# Reshaping a nanobody against a bacterial GNAT family N-acetyltransferase

The target is a bacterial GNAT family N-acetyltransferase.

Target sequence: MSIRPARDGEAGFLSDLALRSKAHWGYDAEFLAACREELSLSGPELAGRRTAVAERDGRIVGFTTLEGEPPQGVLGMMFVDPDAIGQGVGRLLFTHVVETARALGFTRFTIDADPNAEPFYEAMGGVPAGRVPSGSIPGRTLTRYLRTIPE

Starting nanobody, numbered sequentially rather than by an antibody scheme: QVQLVESGGGLVQAGGSLKVSCAASGRDFSRLFMAWFRQAPGKEREFVSGIKRRGIKHYADSVKGRFTISRDNTKNTVSLQMDSLKPEDTAVYYCAARFGFSGSWAIPGLYTYWGQGTQVTVSS

Predicted structure:
């Protein structure tokens, strides 16, 4: 299983993967519709969000983004194909984000975490750093995690 | 490769109205998430209002009910109508744009493109 930059033609596939991953957690159609614009990627944005994919046997099984400019960044998206959950894909992607952030001169990044992903981000060394409003769902708040980048 | 130019700033009395506009040059305007930020002297740049690609609008609590954001994808413009202005609204207003949207409107580092700003001054 390997990590590589997303290719321009993959935005539609990644958008579908994000939607399927989100739906896996049991969110209803109204909730998913409210998130659809956030979950929809376009080709021009992939490089600017430093979008990376995890591949297994020639198939994309997950992706993530590292956004912003040093010294402070944002892990904006992390999605794993439901069929690949529990196979270390999330850990591999997160490790790639940390390594990329270090190489680019970030000292830290934040994650605004879906509640279903909180145990994962805590296990990966994220520390809770407050609550923030959801950008997509009125009244919803998310836990913000802070991940520091060791030198 | 997007350039943003704000216009419409000026001096207005408290309780008055003003409209600022942002013209975008380059392609892909319809794919951008657009926002207004403002910065008063000695303060950090703060989020004012945002508008998603398809027109869904968001406002900071301090301006909700007084300000209205709109976009025109055929003219590549985004506008902010500011009513019931207060001296506290005095700031440089910046247009900003990003291709993707993750979580929050309020993080300036997530916006790839910025205008040079237009001054809005509200006198008491």
């Amino acid at each position: 299983m390997s990590i590589r930059p997303a290719r321009d033609g993959e935005a539609g596939f990644l958008s579908d993967l994000a939607l399927r991953s989100k739906a896996h957690w049991g969110y209803d159609a109204e909730f998913l519709a409210a998130c659809r614009e956030e979950l929809s990627l376009s080709g021009p944005e992939l490089a600017g969000r430093r979008t990376a994919v995890a591949e297994r046997d020639g198939r994309i099984v997950g992706f993530t983004t590292l956004e912003g400019e040093p010294p402070q960044g944002v892990l904006g998206m992390m999605f794993v194909d439901p069929d690949a959950i529990g196979q270390g894909v999330g850990r591999l992607l997160f490790t790639h984000v940390v390594e990329t952030a270090r190489a680019l001169g970030f000292t830290r990044f934040t994650i605004d975490a879906d509640p279903n992903a909180e145990p994962f981000y805590e296990a990966m060394g994220g520390v809770p750093a407050g609550r923030v409003p959801s950008g997509s769902i009125p009244g919803r708040t998310l836990t913000r995690y802070l991940r520091t980048i060791p030198e | 490769q997007v350039q943003l130019v704000e216009s419409g700033g000026g001096l207005v009395q408290a309780g008055g109205s003003l409209k600022v506009s942002c013209a975008a040059s380059g392609r892909d305007f319809s794919r951008l998430f657009m926002a207004w930020f403002r910065q008063a002297p000695g303060k950090e740049r703060e989020f004012v209002s945002g508008i998603k690609r398809r027109g869904i609008k968001h406002y900071a609590d301090s301006v909700k009910g007084r300000f209205t954001i709109s976009r025109d994808n055929t003219k590549n413009t985004v506008s902010l109508q500011m009513d019931s202005l207060k001296p506290e609204d005095t700031a440089v207003y910046y247009c900003a744009a990003r291709f993707g949207f993750s979580g929050s409107w309020a993080i300036p580092g997530l916006y790839t493109y910025w205008g040079q700003g237009t001054q809005v001054t509200v006198s008491s």

All structures here are computed, so every effect on binding is a prediction rather than a measurement.

## Phe33Asn + Lys52Gly

Does the nanobody bind the target better with Phe33Asn + Lys52Gly? Yes, it is predicted to bind better, and both replacements are carried forward.

The binder's Phe33 in CDR1 and Lys52 in CDR2 both rest against target Glu37, whereas their smaller successors make no lasting contact. The nanobody shifts. Its Arg53 and Arg54 lose backbone hydrogen bonds to Glu37, and its Ser102 loses a hydrogen bond to target Arg49. In exchange, Arg54 forms a salt bridge with Glu37, while binder Arg31 pairs with target Glu45 and hydrogen bonds to the target's Ser40 backbone. The benefit may come from this new seating.

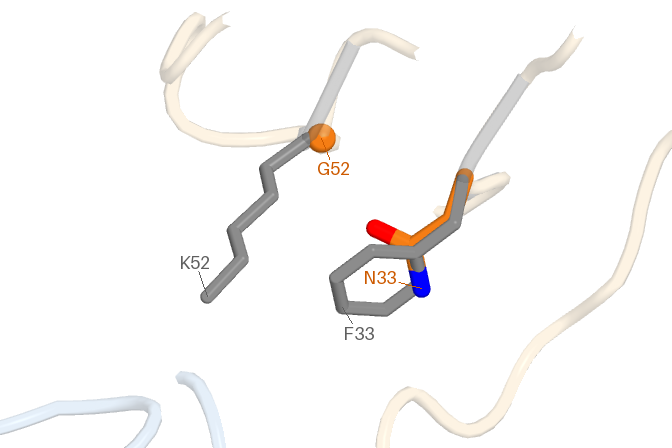
Phe33Asn + Lys52Gly, with the old binder laid onto the new pose, old side chains in gray and new in orange; target residues, elsewhere blue, are too distant to be drawn. Here and below, any dashes link polar atoms that lie close in one sampled model; the text follows the consensus of the predictions, so the two can differ.

## Arg31Ser + Arg54Tyr

Would Arg31Ser + Arg54Tyr be worth keeping? No, predicted binding declines sharply.

In the best design so far, binder Arg31 lies along the target's Ser40 to Ser42 loop and pairs with Glu45. Binder Arg54 pairs with target Glu37 and hydrogen bonds to the backbone of target Ser136. The variant cannot be placed reliably. Removing two positive charges that face glutamates is a plausible cause, though their shares cannot be separated.

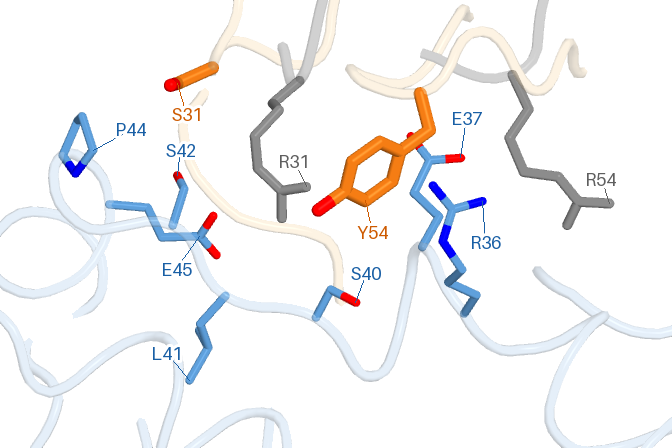
Arg31Ser + Arg54Tyr, with target Glu37, Ser40, Leu41, Ser42 and Glu45.

## Gly100Ile + Leu110Ser

How does Gly100Ile + Leu110Ser alter recognition of the target? Modelled recognition becomes far worse, and the pair is dropped.

Both positions are in the binder's CDR3. Gly100 grazes target Arg49 and Glu67, and Leu110 sits against target Gly73 and Val74. No dependable pose emerges afterwards, so we can only infer the cause: isoleucine may crowd or stiffen the loop, while serine gives up a nonpolar surface suited to valine.

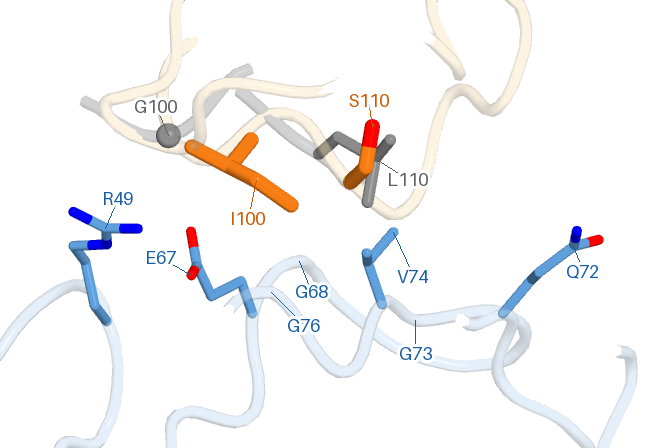
Gly100Ile + Leu110Ser, with target Arg49, Glu67, Gly73 and Val74.

## Gly103Glu

Does Gly103Glu improve binding? No, it makes predicted binding much worse and is not kept.

The backbone of Gly103, in CDR3, hydrogen bonds to Asp112 on a target strand. With glutamate there, the nanobody has no convincing placement. The replacement adds bulk where there was no side chain and would bring a negative charge near the aspartate. Either could hurt, as could losing glycine's backbone freedom.

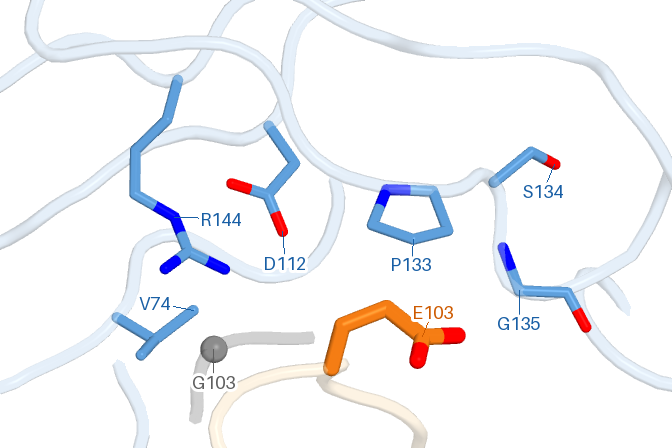
Gly103Glu laid onto the earlier design's pose, with target Val74, Asp112 and Arg144.

## Gly109Leu + Leu110Ile

Relative to the best design so far, is Gly109Leu + Leu110Ile a tighter or a looser binder? Much looser, by prediction, so neither replacement stays.

Binder Gly109 makes a backbone-to-backbone hydrogen bond with target Glu69, next to where binder Leu110 meets target Gly73 and Val74. The variant's pose is too uncertain to read. Leucine at 109 may disfavor the backbone shape that bond needs, and isoleucine, branching closer to the main chain, may fit less well at 110.

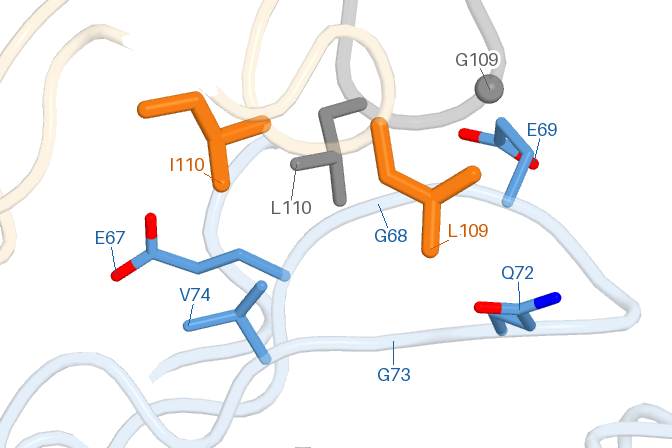
Gly109Leu + Leu110Ile, with target Glu69, Gly73 and Val74.

## Gly52Arg + Ile107Leu

What, does Gly52Arg + Ile107Leu do? It boosts predicted binding, and both replacements are adopted.

Where glycine had no steady partner, binder Arg52 reaches a target loop and hydrogen bonds to the Gly135 backbone, a job suited to a long hydrogen bond donor. In CDR3, Leu107 settles against target Gln72, which isoleucine only brushed. Either gain could outweigh the losses: binder Arg98's salt bridge with target Glu67, and binder Leu110's contact with target Gly73.

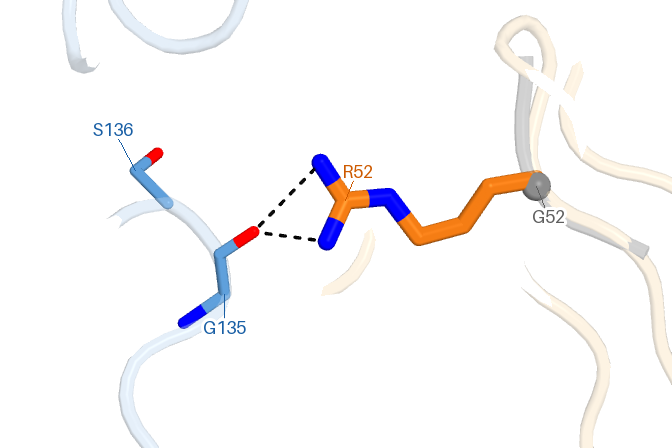
Gly52Arg, with target Gly135 and Ser136.

## Phe99Trp

Does the nanobody bind better with Phe99Trp? Yes, computed binding improves, and the tryptophan stays.

Phe99 in CDR3 lies on a helical patch of the target formed by Pro44, Glu45 and Arg49. Tryptophan keeps these contacts and extends to target Gly48. A glycine leaves a helix surface open, and the larger ring probably covers that space more fully. As the only replacement in this step, it earns the credit.

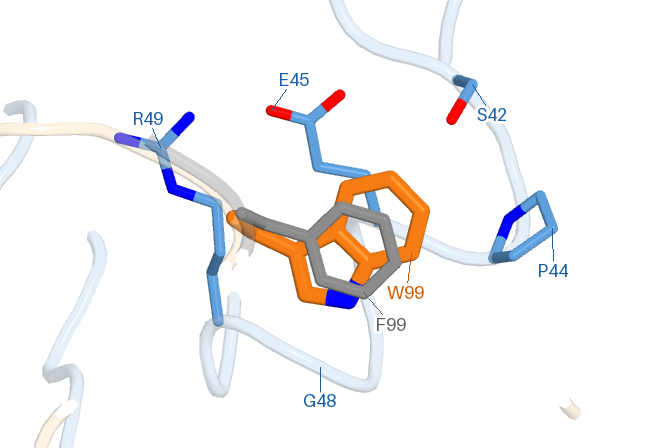
Phe99Trp, with target Pro44, Glu45, Gly48 and Arg49.

## Arg52Tyr + Ser104Asp

If Arg52Tyr + Ser104Asp were adopted, would it be worth keeping? Not especially; predicted binding barely changes, and the best design so far stands.

Binder Tyr52 leans on target Gly135 in place of arginine's hydrogen bond. Asp104 in CDR3, like serine, only skims target Arg144, despite their opposite charges. Binder Ser102 gains contact with target Asp112, and the binder's Gly103 backbone bonds to Arg144. The exchanges appear to cancel.

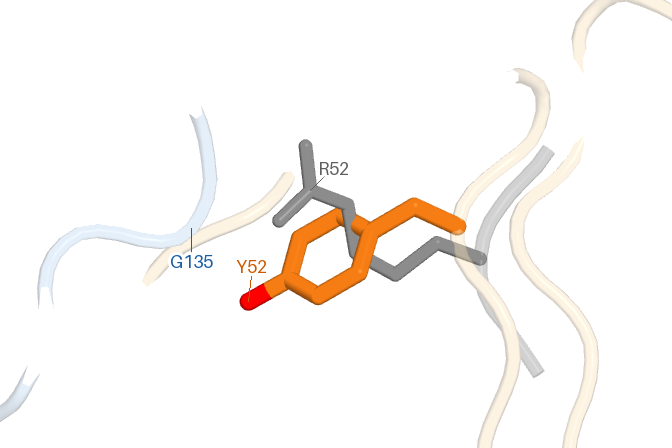
Arg52Tyr, with target Gly135.

## Gly100Asp + Gly103Val

What happens to recognition with Gly100Asp + Gly103Val? It is predicted to worsen greatly, so both glycines remain.

Binder Gly100 lightly touches target Glu45, Arg49 and Glu67, and binder Gly103 lies just within reach of target Val74, Thr110, Asp112 and Arg144. The variant finds no reliable pose. Aspartate could be repelled by the glutamates, and valine could restrict the loop. Evidently, faint contact need not mean room for a side chain.

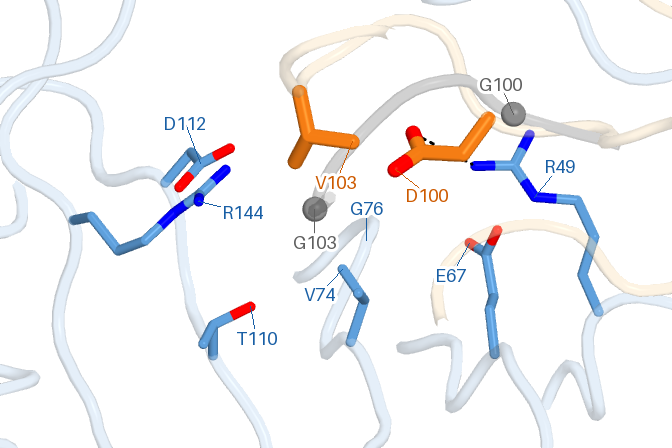
Gly100Asp + Gly103Val, with target Arg49, Glu67, Val74, Asp112 and Arg144.

## Gly100Tyr + Phe101Met

Does Gly100Tyr + Phe101Met improve binding? No, modelled binding is far worse, and the pair is discarded.

Binder Tyr100 reaches well beyond the glycine, lying against target Glu67, Val74 and Gly76 and hydrogen bonding to Asp112. Binder Met101 keeps phenylalanine's contact with target Glu38 but loses Gly135. The pose shifts: CDR1 gains contacts with target Ser40, Ser42 and Pro44, while binder Trp99 leaves Pro44. The new contacts apparently cannot repay the disturbance to CDR3.

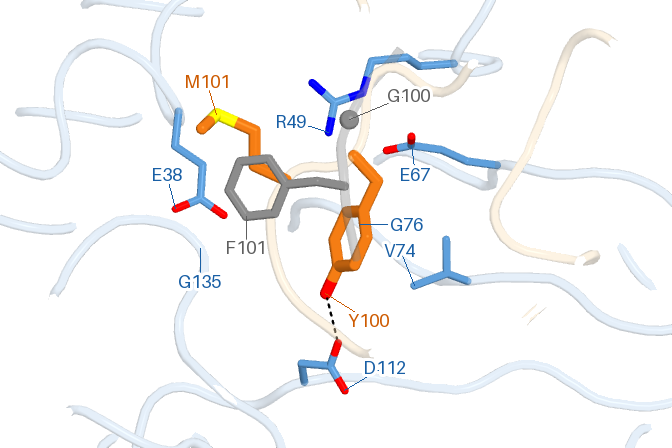
Gly100Tyr + Phe101Met, with target Glu38, Glu67, Val74, Asp112 and Gly135.

## Arg53Tyr + Gly100Tyr

Is the Arg53Tyr + Gly100Tyr variant tighter or looser than the best design so far? It is expected to be far looser and is set aside.

Arg53 in CDR2 holds target Glu37 through a salt bridge and a hydrogen bond to its backbone. Tyrosine cannot supply that charge, and the other tyrosine puts a ring where binder Gly100 grazed target Arg49 and Glu67. With no trustworthy pose, either replacement could be responsible.

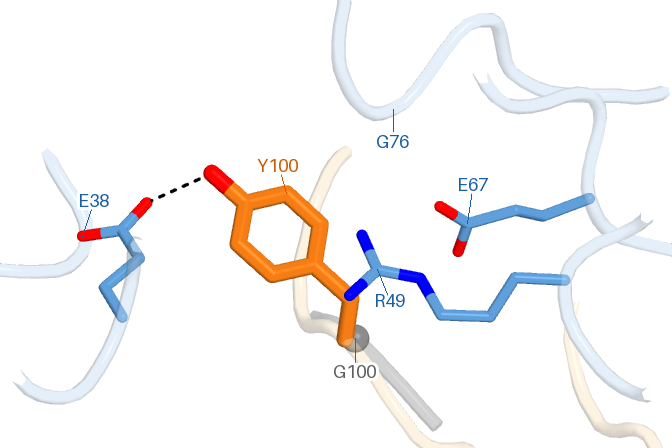
Gly100Tyr, with target Glu38, Arg49, Glu67 and Gly76.

## Asp28Ser + Leu110Ile

Briefly, how does Asp28Ser + Leu110Ile change binding? It erodes predicted binding and is not carried forward.

Asp28 in CDR1 rests on target Pro44, while serine has no consistent contact. At binder position 110, isoleucine keeps target Val74 but loses Gly73, which leucine touches in the best design so far. Both replacements trim the packing, which may explain the decline.

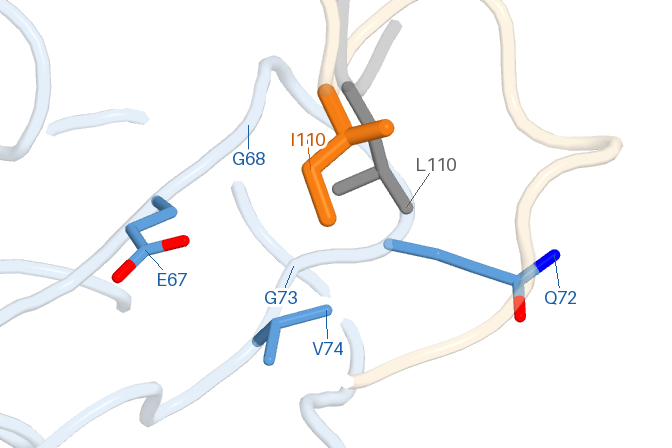
Leu110Ile, with target Glu67, Gly73 and Val74.

## Asp28Glu + Arg54Leu

Does the nanobody bind better with Asp28Glu + Arg54Leu? Yes, by prediction, and this becomes the best design so far.

The direct contacts hardly explain why. Binder Glu28 touches target Pro44 less than aspartate did, and binder Leu54 lies against target Glu37, as arginine did just before. The benefit may arise in CDR3, where Ser102 regains its hydrogen bond to target Arg49 and meets target Gly76, and Leu110 adds contact with target Glu67.

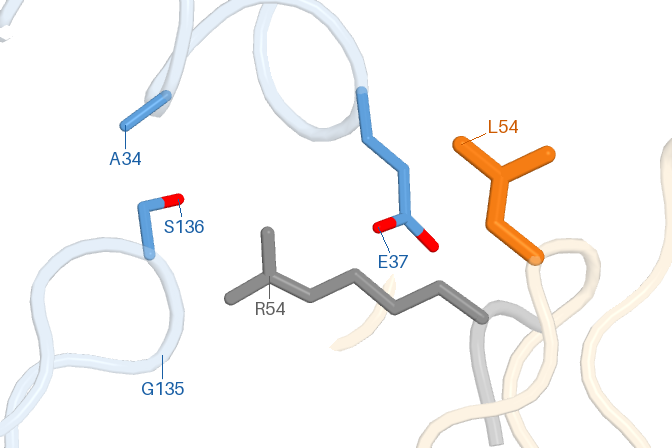
Arg54Leu, with target Ala34, Glu37, Gly135 and Ser136.

## Leu54Phe + Ser104Ala

Would Leu54Phe + Ser104Ala deserve a place in the design? No, computed binding falls steeply.

Locally, little changes: binder Phe54 still meets target Glu37, and binder Ala104 only brushes target Arg144 and now Val74. Elsewhere, binder Phe101 loses target Gly135, and binder Ser102 trades target Arg49 and Gly76 for Val74. Gains such as a salt bridge from binder Arg53 to Glu37 do not compensate. A poorer CDR3 fit may contribute, but the contacts do not explain so large a drop.

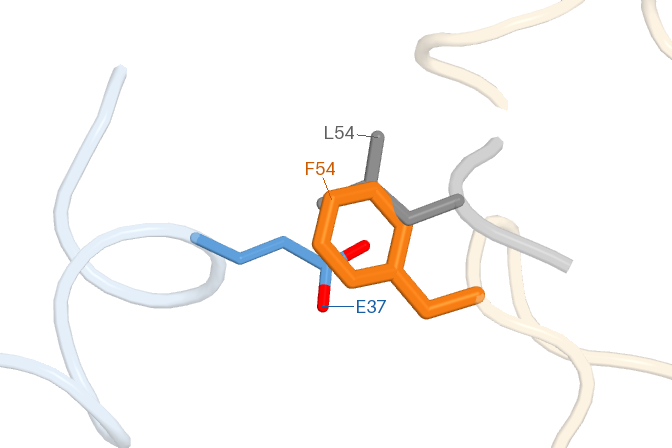
Leu54Phe, with target Glu37.

## Leu54Gly + Leu110Ile

How does Leu54Gly + Leu110Ile alter recognition? Predicted recognition worsens, so both leucines stay.

Binder Gly54 exchanges side-chain packing on target Glu37 for a backbone hydrogen bond. Binder Ile110 only grazes target Gly68 and Val74, where leucine sat against Glu67 and Val74. CDR1 and CDR2 gain contacts, but the binder's Phe101 and Ser102 lose the same partners as in the previous step. Isoleucine's shape again seems less suitable, though it is not tested alone.

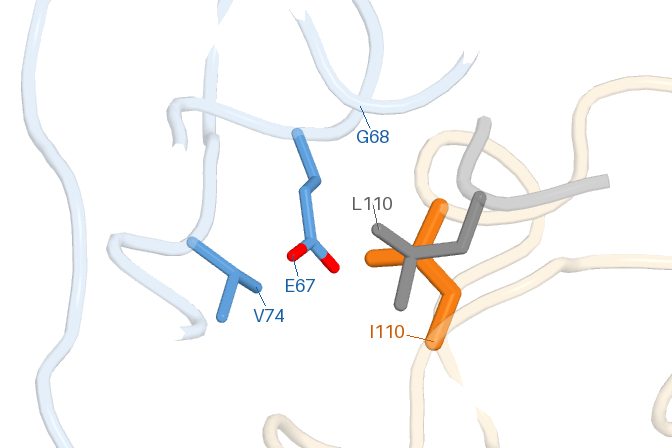
Leu110Ile, with target Glu67, Gly68 and Val74.

## Gly103Asn

Does Gly103Asn improve binding? No, it makes modelled binding worse, and glycine is retained.

Binder Gly103 skims target Val74, Asp112 and Arg144, whereas asparagine hydrogen bonds to the backbone of target Pro133. CDR2 gains contacts, yet binder Phe101 leaves target Gly135 and binder Ser102 leaves target Arg49 and Gly76. Since a neutral side chain also hurts, size or backbone freedom probably matters here, beyond any effect of charge.

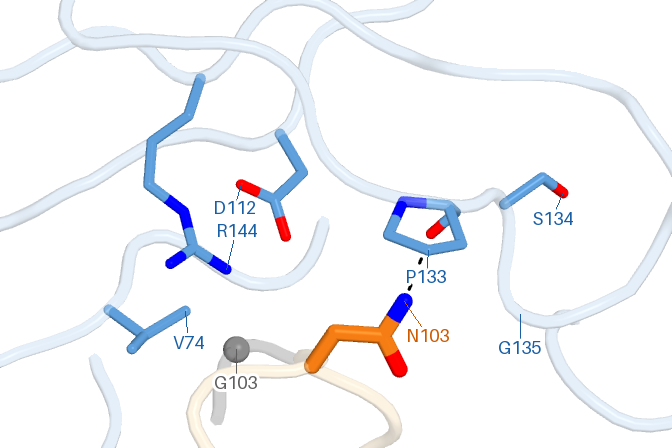
Gly103Asn, with target Val74, Asp112, Pro133 and Arg144.

## Arg53Lys + Phe101Arg

Against the best design so far, does Arg53Lys + Phe101Arg bind more tightly or more loosely? More loosely, by prediction, so it is not adopted.

Binder Arg53 only brushes target Glu37 and Ser40 at this stage, while lysine bonds to the Glu37 backbone and touches Glu38. Binder Arg101 forms a salt bridge with Glu38 but gives up phenylalanine's packing across target Glu37, Glu38 and Gly135. Binder Arg52 also loses its salt bridge with Glu37, and binder Ser102 its hold on target Arg49 and Gly76. A broad ring seems to suit this acidic spot better than another charge.

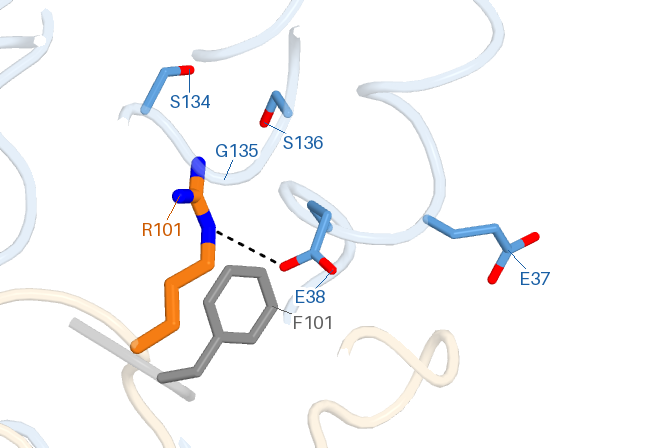
Phe101Arg, with target Glu37, Glu38 and Gly135.

## What this target wants from a binder

The best design overall carries Asp28Glu + Phe33Asn + Lys52Arg + Arg54Leu + Phe99Trp + Ile107Leu and is predicted to bind far better than the starting nanobody.

Final sequence: QVQLVESGGGLVQAGGSLKVSCAASGREFSRLNMAWFRQAPGKEREFVSGIRRLGIKHYADSVKGRFTISRDNTKNTVSLQMDSLKPEDTAVYYCAARWGFSGSWALPGLYTYWGQGTQVTVSS

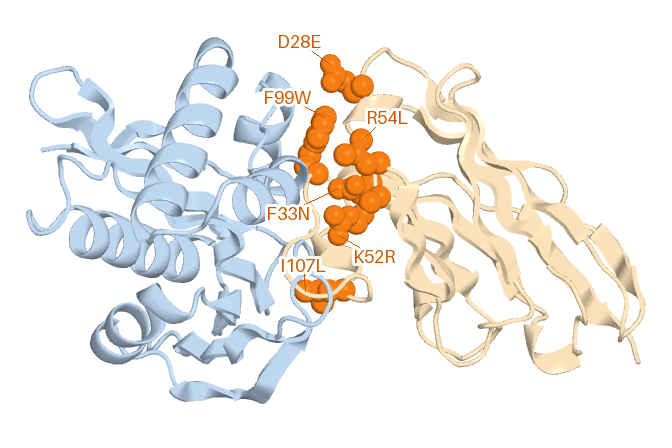
The whole final complex, with the target pale blue, the binder pale orange and side chains that differ from the start as orange spheres.

The predictions favor an interface carried largely by CDR3. The clearest preference is for tryptophan at binder position 99, covering the target helix from Pro44 to Arg49. Beside it, they favor phenylalanine at 101 against target Glu37, Glu38 and Gly135, and a serine at 102 placed to hydrogen bond with target Arg49. Leucine at 110 supplies packing on target Glu67 and Val74, and leucine at 107 can meet target Gln72.

In CDR2, the predictions favor a side chain at 52 long enough to reach target Gly135; arginine does so and also pairs with target Glu37, while tyrosine appears tolerated. At 54 they favor leucine against Glu37, since variants with glycine or an aromatic ring fare worse. These preferences, like those at 101, 107 and 110, rest on paired replacements, and Ser102 itself is never varied.

What should a designer avoid? Every variant that replaces binder Gly100, Gly103 or Gly109 is predicted to bind worse, although only Gly103 is tested alone. The same holds for variants that lose Leu110, even to isoleucine. On this target, the predictions favor preserving the fit of CDR3 over adding a hydrogen bond or salt bridge at its expense.